Q: The target is an antibiotic biosynthesis monooxygenase from Halobacteria: MIVLHASFPIKPEKREQAIELTDDLVEGSNQEDGTIEYRATVDLQDENVIRFIERYEDAEALEAHTQTDHYQAFGEHLPDLLDGEPEVLRFDVESMEALDV

The starting minibinder is: SKFLKESKEIVNKLVEAVREGKDAKEVAKELAKEYGVEITIAKEKGVYFLLIENPELKEYLYAFFTKKGGVQGAFPMSEKNAKSLKKRLKALQ

Computed backbone of the complex, before any changes:
Amino acid sequence: MIVLHASFPIKPEKREQAIELTDDLVEGSNQEDGTIEYRATVDLQDENVIRFIERYEDAEALEAHTQTDHYQAFGEHLPDLLDGEPEVLRFDVESMEALDV
Amino acid sequence: SKFLKESKEIVNKLVEAVREGKDAKEVAKELAKEYGVEITIAKEKGVYFLLIENPELKEYLYAFFTKKGGVQGAFPMSEKNAKSLKKRLKALQ
């Protein structure tokens, strides 16, 4: 199972546009067969940072995700939207469990 | 594929060149000639965005990287999406 954590700093004047593009990306991504979960959030400590939490069955599912129209459309807008360096982290995980809290 | 492998090599060489303080546009021009491809590159807010094209084979790769973090994304694109990206990158040059 692959987990991605990504952060994208967004120009303040582009924030609304970036959120709208993110909604389309999230909707399309959750319809992909190999995508377990695809979530986007706004960082509570910086409202101009969009964060993604993504889970894929395997590397083939992740590769397929990068070939979708919704993924590539989002990527094409990044030059106009970004206000700084993004960070994309990949975690290769063997197990995951929900904790009792 | 050969194009995917060579395009990833190009991106890695660009990352190293930028880290060495070289001009990204100059190095991209040299790499384009060396590999027989077209490279469109733009810099915005510390991020380098590039499109590598082999129009003869209709193969395209989009990548973006930073000096500190290196490659943040690199993937093949459709011809349609590559044409759209190319217009955006040229507008930023």

A: All structures and binding effects here come from computed models of the complex, not from measurements.

Q: Binder G69 has no steady contact, while P76's backbone hydrogen-bonds to target Q67 and Q72. Up, down, or flat: binding after G69H and P76Y?

A: Down, in the prediction. H69 only grazes target E85, P86 and E87, and Y76 keeps just the bond to target Q72. These contacts don't show which mutation is responsible.

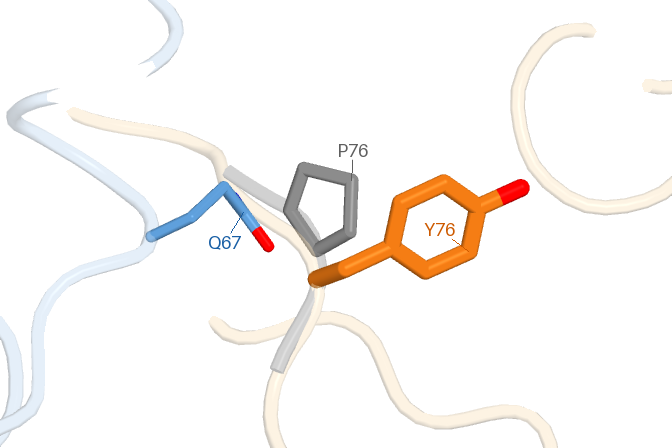
P76Y, with the old side chain gray, the new one orange and target Q67 blue. Dashes in these pictures mark polar contacts in a single prediction; some don't hold up in repeat predictions, and the text doesn't count them.

Q: Binder K45 lies against target K11 and salt-bridges D83; binder L85 touches target E76. Before I order K45Y with L85R, do they hurt?

A: Yes, predicted binding suffers. The pose shifts, with Y45 along target L82 through E85 and R85 pairing with target D80. Losing the bridge to target D83 may outweigh those gains.

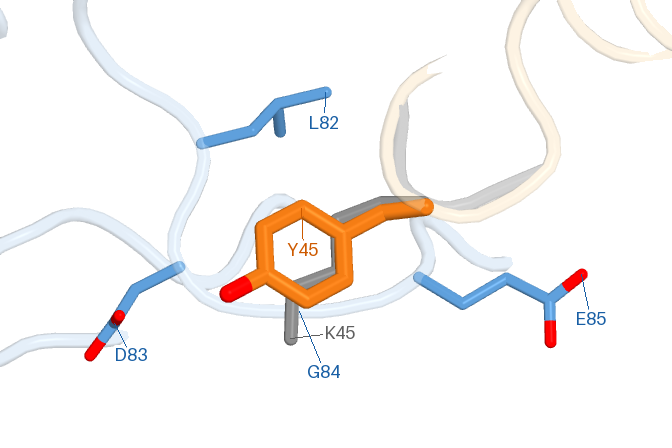
K45Y near target L82, D83, G84 and E85, with the old binder laid onto the new pose.

Q: The binder's Q72, on strand 4, touches target P86 and hydrogen-bonds to target V88's backbone. Would Q72V be a step backward?

A: No, a predicted step forward, and this becomes the parent sequence. V72 loses the bond but stays against target P86. Valine probably suits both the strand and that nonpolar ring.

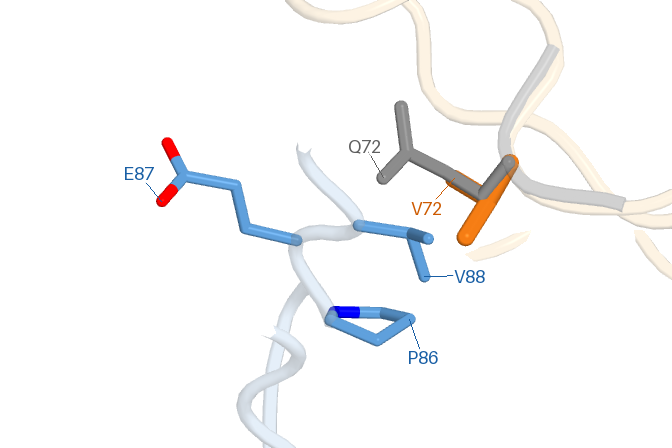
Q72V with target P86, E87 and V88.

Q: Binder F75 rests on target T66, Y71 and Q72, and binder N81 hydrogen-bonds to that glutamine. Is the effect of F75A with N81S positive, negative, or null?

A: Strongly negative for modelled affinity. A75 reaches only target T66, and S81 bonds to target E76 instead. Lost aromatic packing is a likely cause, though neither mutation is isolated.

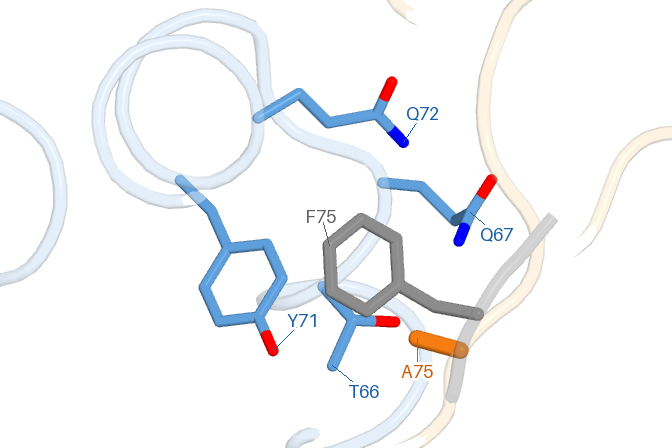
F75A with target T66, Q67, Y71 and Q72.

Q: Binder F49 contacts target L78, P79 and L82, and binder V72 contacts target P86. Rate F49Y with V72I: helps, hurts, or neutral?

A: Neutral, as computed, so the parent sequence stays. Y49 keeps target L78 and P79, and I72 keeps target P86. These conservative changes apparently preserve enough packing, although binder P76 loses its backbone bonds.

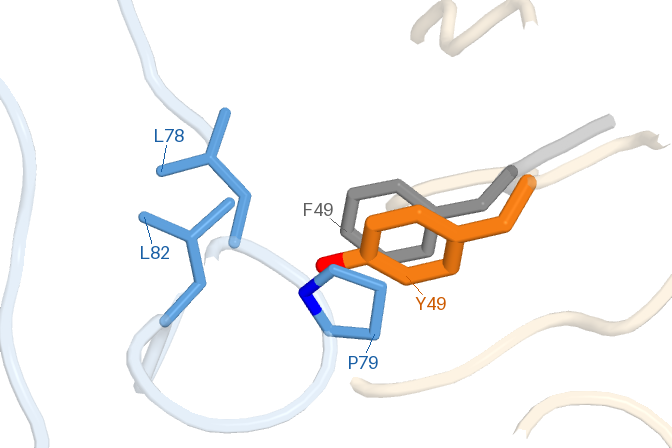
F49Y with target L78, P79 and L82.

Q: On binder helix 3, N81 bonds to target Q72, while R88 bonds to target H77 and salt-bridges D80. Is binding up, down, or flat after N81A and R88Y?

A: Far down, by prediction. The binder has no reliable placement, so new contacts can't be read. Removing polar links from two points on one helix may be the cause.

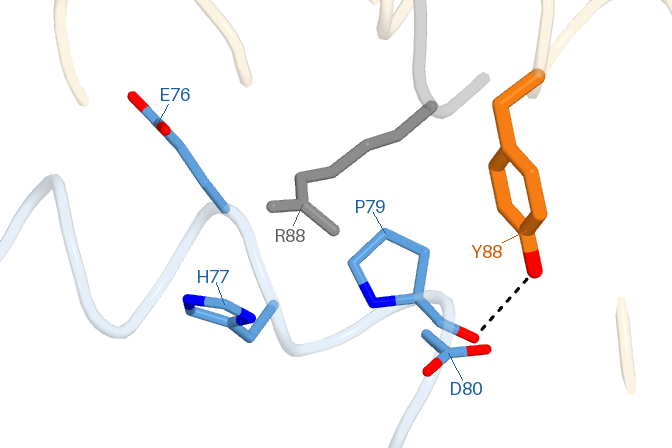
R88Y with target E76, H77, P79 and D80.

Q: In the binder's loops, G46 grazes target E85 and M77 leans on target Q72. Before G46N with M77K goes on the order sheet, does it hurt?

A: Yes, expected binding suffers badly, and no trustworthy pose emerges. The loops may need glycine's flexibility or methionine's packing, but there are no contacts to judge by.

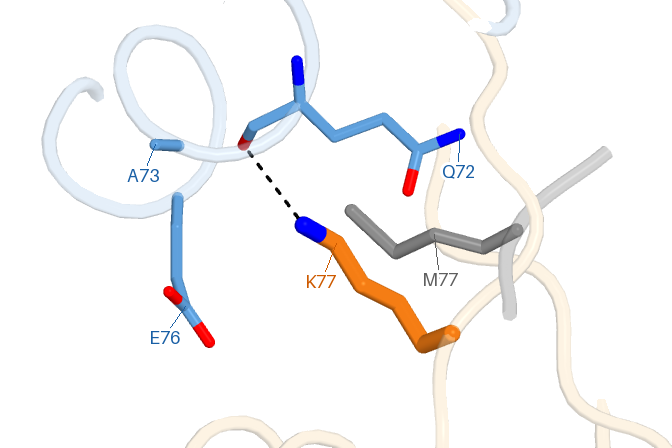
M77K with target Q72, A73 and E76.

Q: Binder Y62 covers target G75 and bonds to its backbone; binder L92 touches target P79. Would Y62E with L92K be a step backward?

A: Yes, predicted binding worsens sharply, leaving the pose uncertain. Putting charges against a largely nonpolar patch probably costs packing and makes water harder to shed.

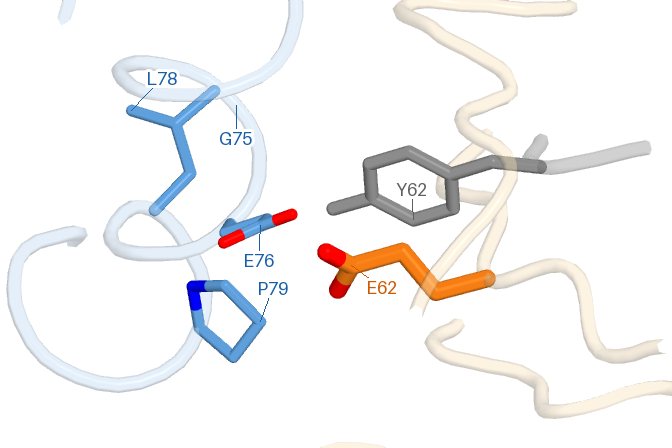
Y62E with target G75, E76, L78 and P79.

Q: Binder G69 lacks a steady partner, and S78 just brushes target Q72. Is the effect of the loop mutations G69R and S78K positive, negative, or null?

A: Positive for predicted affinity, and both join the parent sequence. R69 salt-bridges target E87. K78 salt-bridges target D69 and hydrogen-bonds to target Q67 and Q72, while binder K80 also pairs with D69. Matching acidic residues at both ends of the site likely helps.

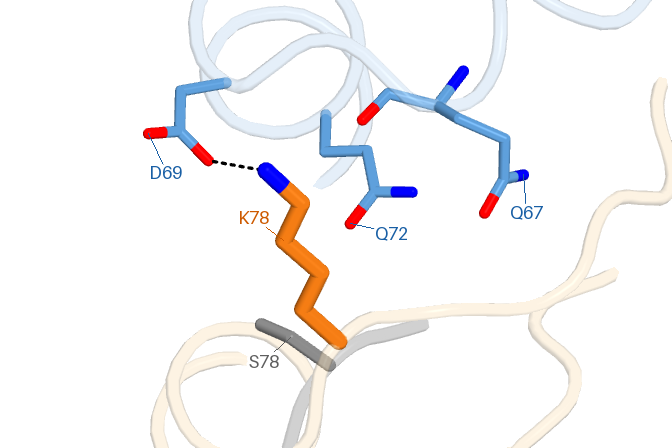
S78K with target Q67, D69 and Q72.

Q: Binder K45 touches target K11 and pairs with D83, while binder K68 skims target E85. Does K45W with K68Y help, hurt, or do neither?

A: It hurts, in the model. W45 touches target D83 without a charge to offer, Y68 adds little, and binder E44 loses its bridge to target K11. The missing ion pairs may explain it.

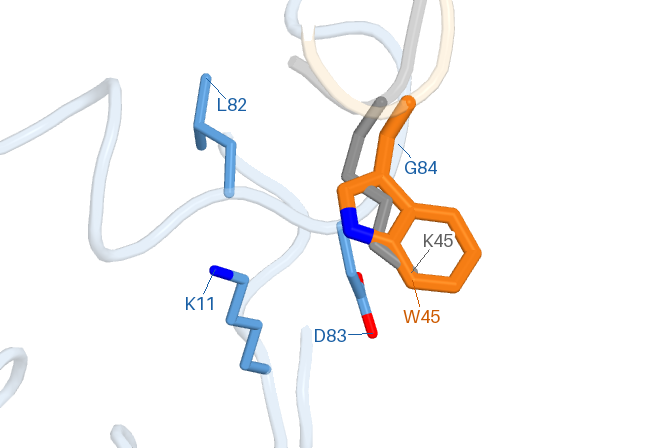
K45W with target K11, L82, D83 and G84.

Q: Binder P76 bonds through its backbone to target Q67 and Q72. Up, down, or flat after P76G?

A: Flat, as predicted binding goes, so proline stays. G76 makes the same bonds, which presumably don't require the ring.

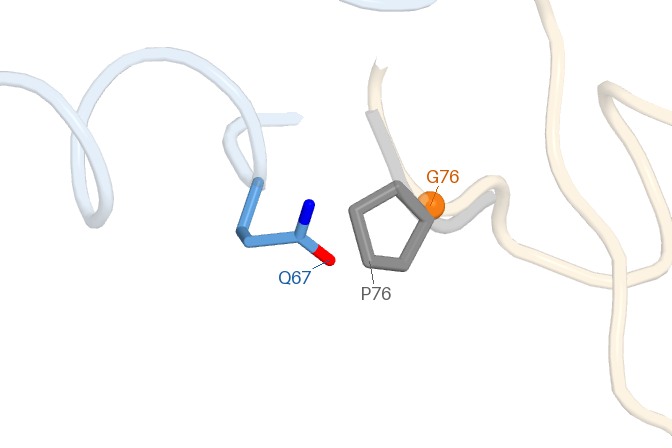
P76G with target Q67.

Q: Before I order P76Q, at that same backbone contact, does it hurt binding?

A: No, it's predicted to be essentially neutral, and isn't kept. Q76 also bonds to target Q67 and Q72, again suggesting that the side chain matters little.

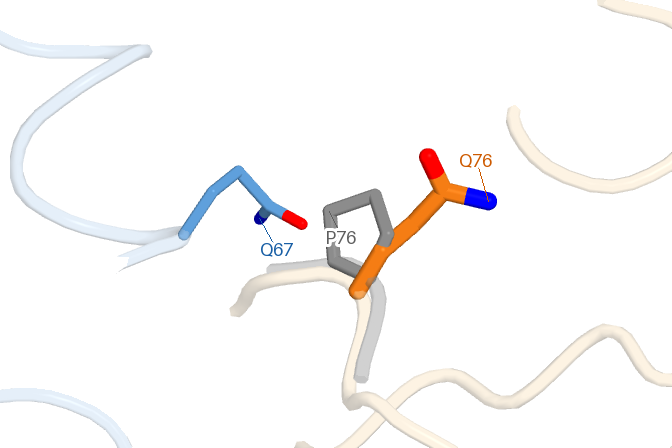
P76Q with target Q67.

Q: Binder N81 touches and bonds to target Q72, and binder L89 sits on target P79. Would N81H with L89I set the binder back?

A: No, it's a computed step forward and the new parent sequence. H81 hydrogen-bonds to target D69 and E76 and lies against D69, Q72 and A73. I89 hardly reaches target P79, so histidine's broader contact seems the likelier contributor, though it isn't isolated.

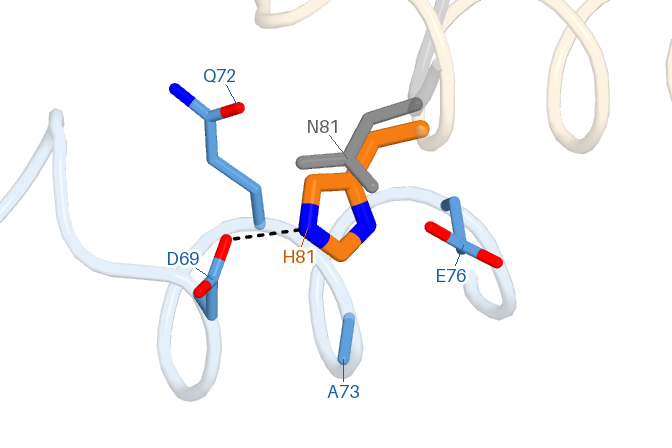
N81H with target D69, Q72, A73 and E76.

Q: Binder H81 holds that network, and F75 spans target T66, Y71 and Q72. Is F75A with H81S positive, negative, or null for affinity?

A: Strongly negative, in the prediction. A75 scarcely meets target T66 and Y71, and S81 retains only the bond to target E76. Removing both rings probably leaves this target helix poorly covered.

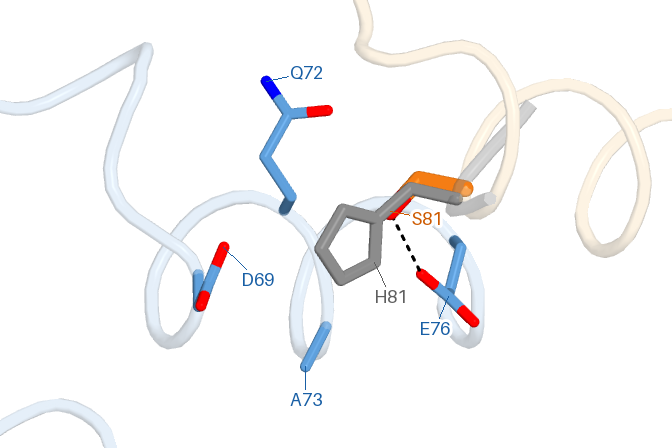
H81S with target D69, Q72, A73 and E76.

Q: Binder Y62 covers and bonds to target G75, while I89 grazes target P79. How do you rate Y62V with I89S?

A: It hurts modelled binding. S89 does contact target P79, but V62 has no steady partner. Valine is probably too short to replace tyrosine's ring and hydroxyl.

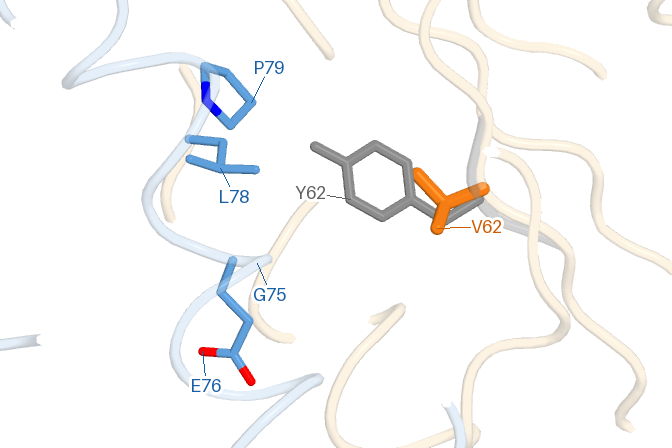
Y62V with target G75, E76, L78 and P79.

Q: Binder V47, on strand 2, lightly touches target L82, G84, E85 and P86. Up, down, or flat after V47A?

A: Predicted binding is flat, and valine stays. A47 brushes only target P86, suggesting that the other light contacts contribute little.

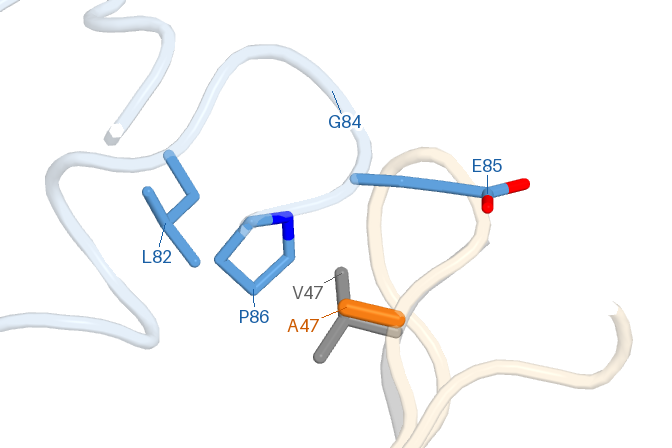
V47A with target L82, G84, E85 and P86.

Q: Binder R69 pairs with target E87, and P76 bonds to target Q67 and Q72. Before I order R69K with P76H, does binding suffer?

A: No, it's essentially neutral in the model, leaving the parent sequence unchanged. K69 keeps the bridge and bonds to target P86's backbone, while H76 keeps both backbone bonds. Either positive side chain seems adequate at binder position 69.

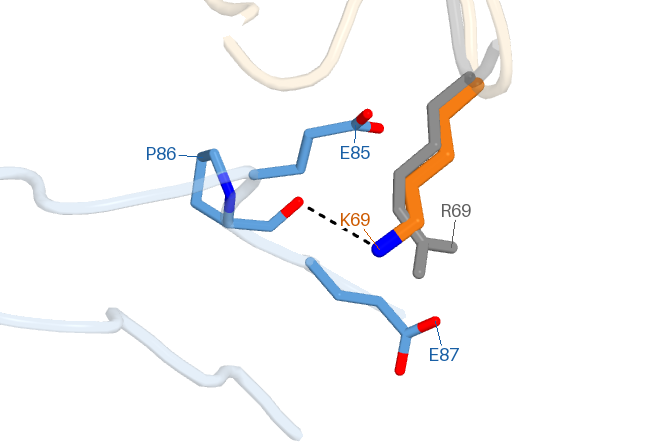
R69K with target E85, P86 and E87.

Q: Binder F75 contacts target T66, Y71 and Q72; binder R88 bonds to target H77 and pairs with D80. Would F75A with R88L be a step backward?

A: Yes, computed binding worsens greatly. Both replacements only skim the target, and leucine cannot form the salt bridge. Every variant with F75A falls far, which implicates the ring, but each carries a second mutation.

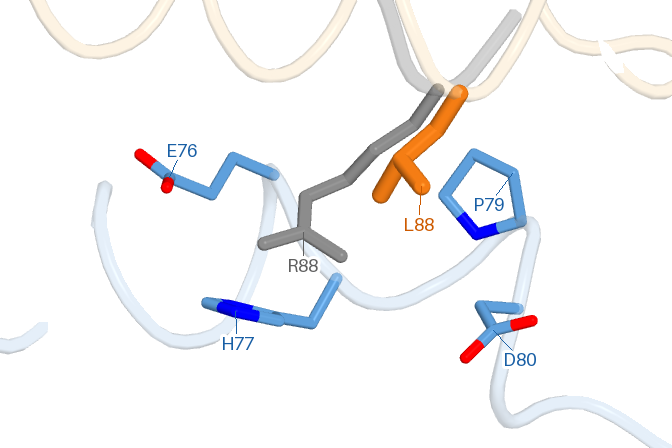
R88L with target E76, H77, P79 and D80.

Q: Binder E44 and R69 salt-bridge target K11 and E87, respectively. Is the effect of E44W with R69K positive, negative, or null?

A: Null for predicted affinity, so neither is kept. W44 lies against target K11 and bonds to target L82's backbone, perhaps offsetting its lost bridge. K69 still pairs with target E87.

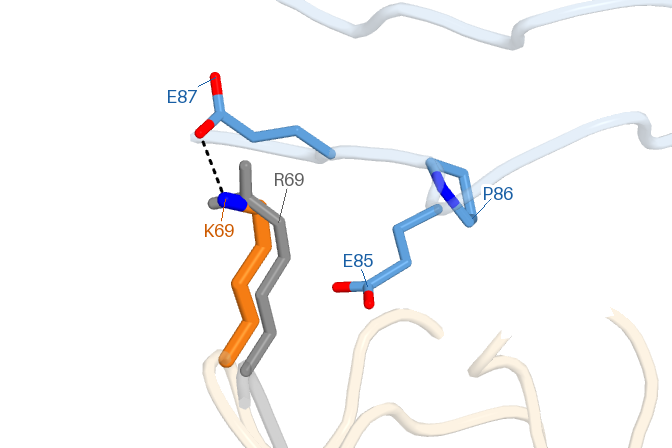
R69K beside target E85, P86 and E87.

Q: Which variant is best overall?

A: The one carrying G69R, Q72V, S78K, N81H and L89I. It has a confidently modelled interface and is predicted to bind far better than the starting design: SKFLKESKEIVNKLVEAVREGKDAKEVAKELAKEYGVEITIAKEKGVYFLLIENPELKEYLYAFFTKKRGVVGAFPMKEKHAKSLKKRIKALQ

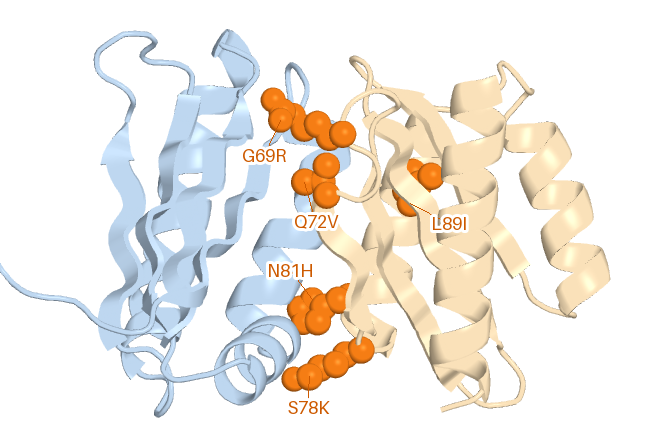
The final complex, with the target pale blue, the binder pale orange and the changed side chains as orange spheres.

Q: What does this target want from a binder?

A: The predictions favor a nonpolar center flanked by positive charges. On the binder's strands, that means aromatics at 49 and 64 around target L78, tyrosine at 62 over target G75, phenylalanine at 75 against target Y71, and a branched hydrophobic residue at 72 beside target P86.

Around that center, they favor binder K45, R69 or K69, K78 and R88, facing target D83, E87, D69 and D80, respectively, with binder H81 linking target D69 and E76. Binder positions 44, 47 and 76 look more tolerant.

The models argue against shrinking the aromatics, charging the packing positions, or trading the positive salt-bridge residues for uncharged ones. Most of this evidence comes from paired mutations, so each position's share remains an inference.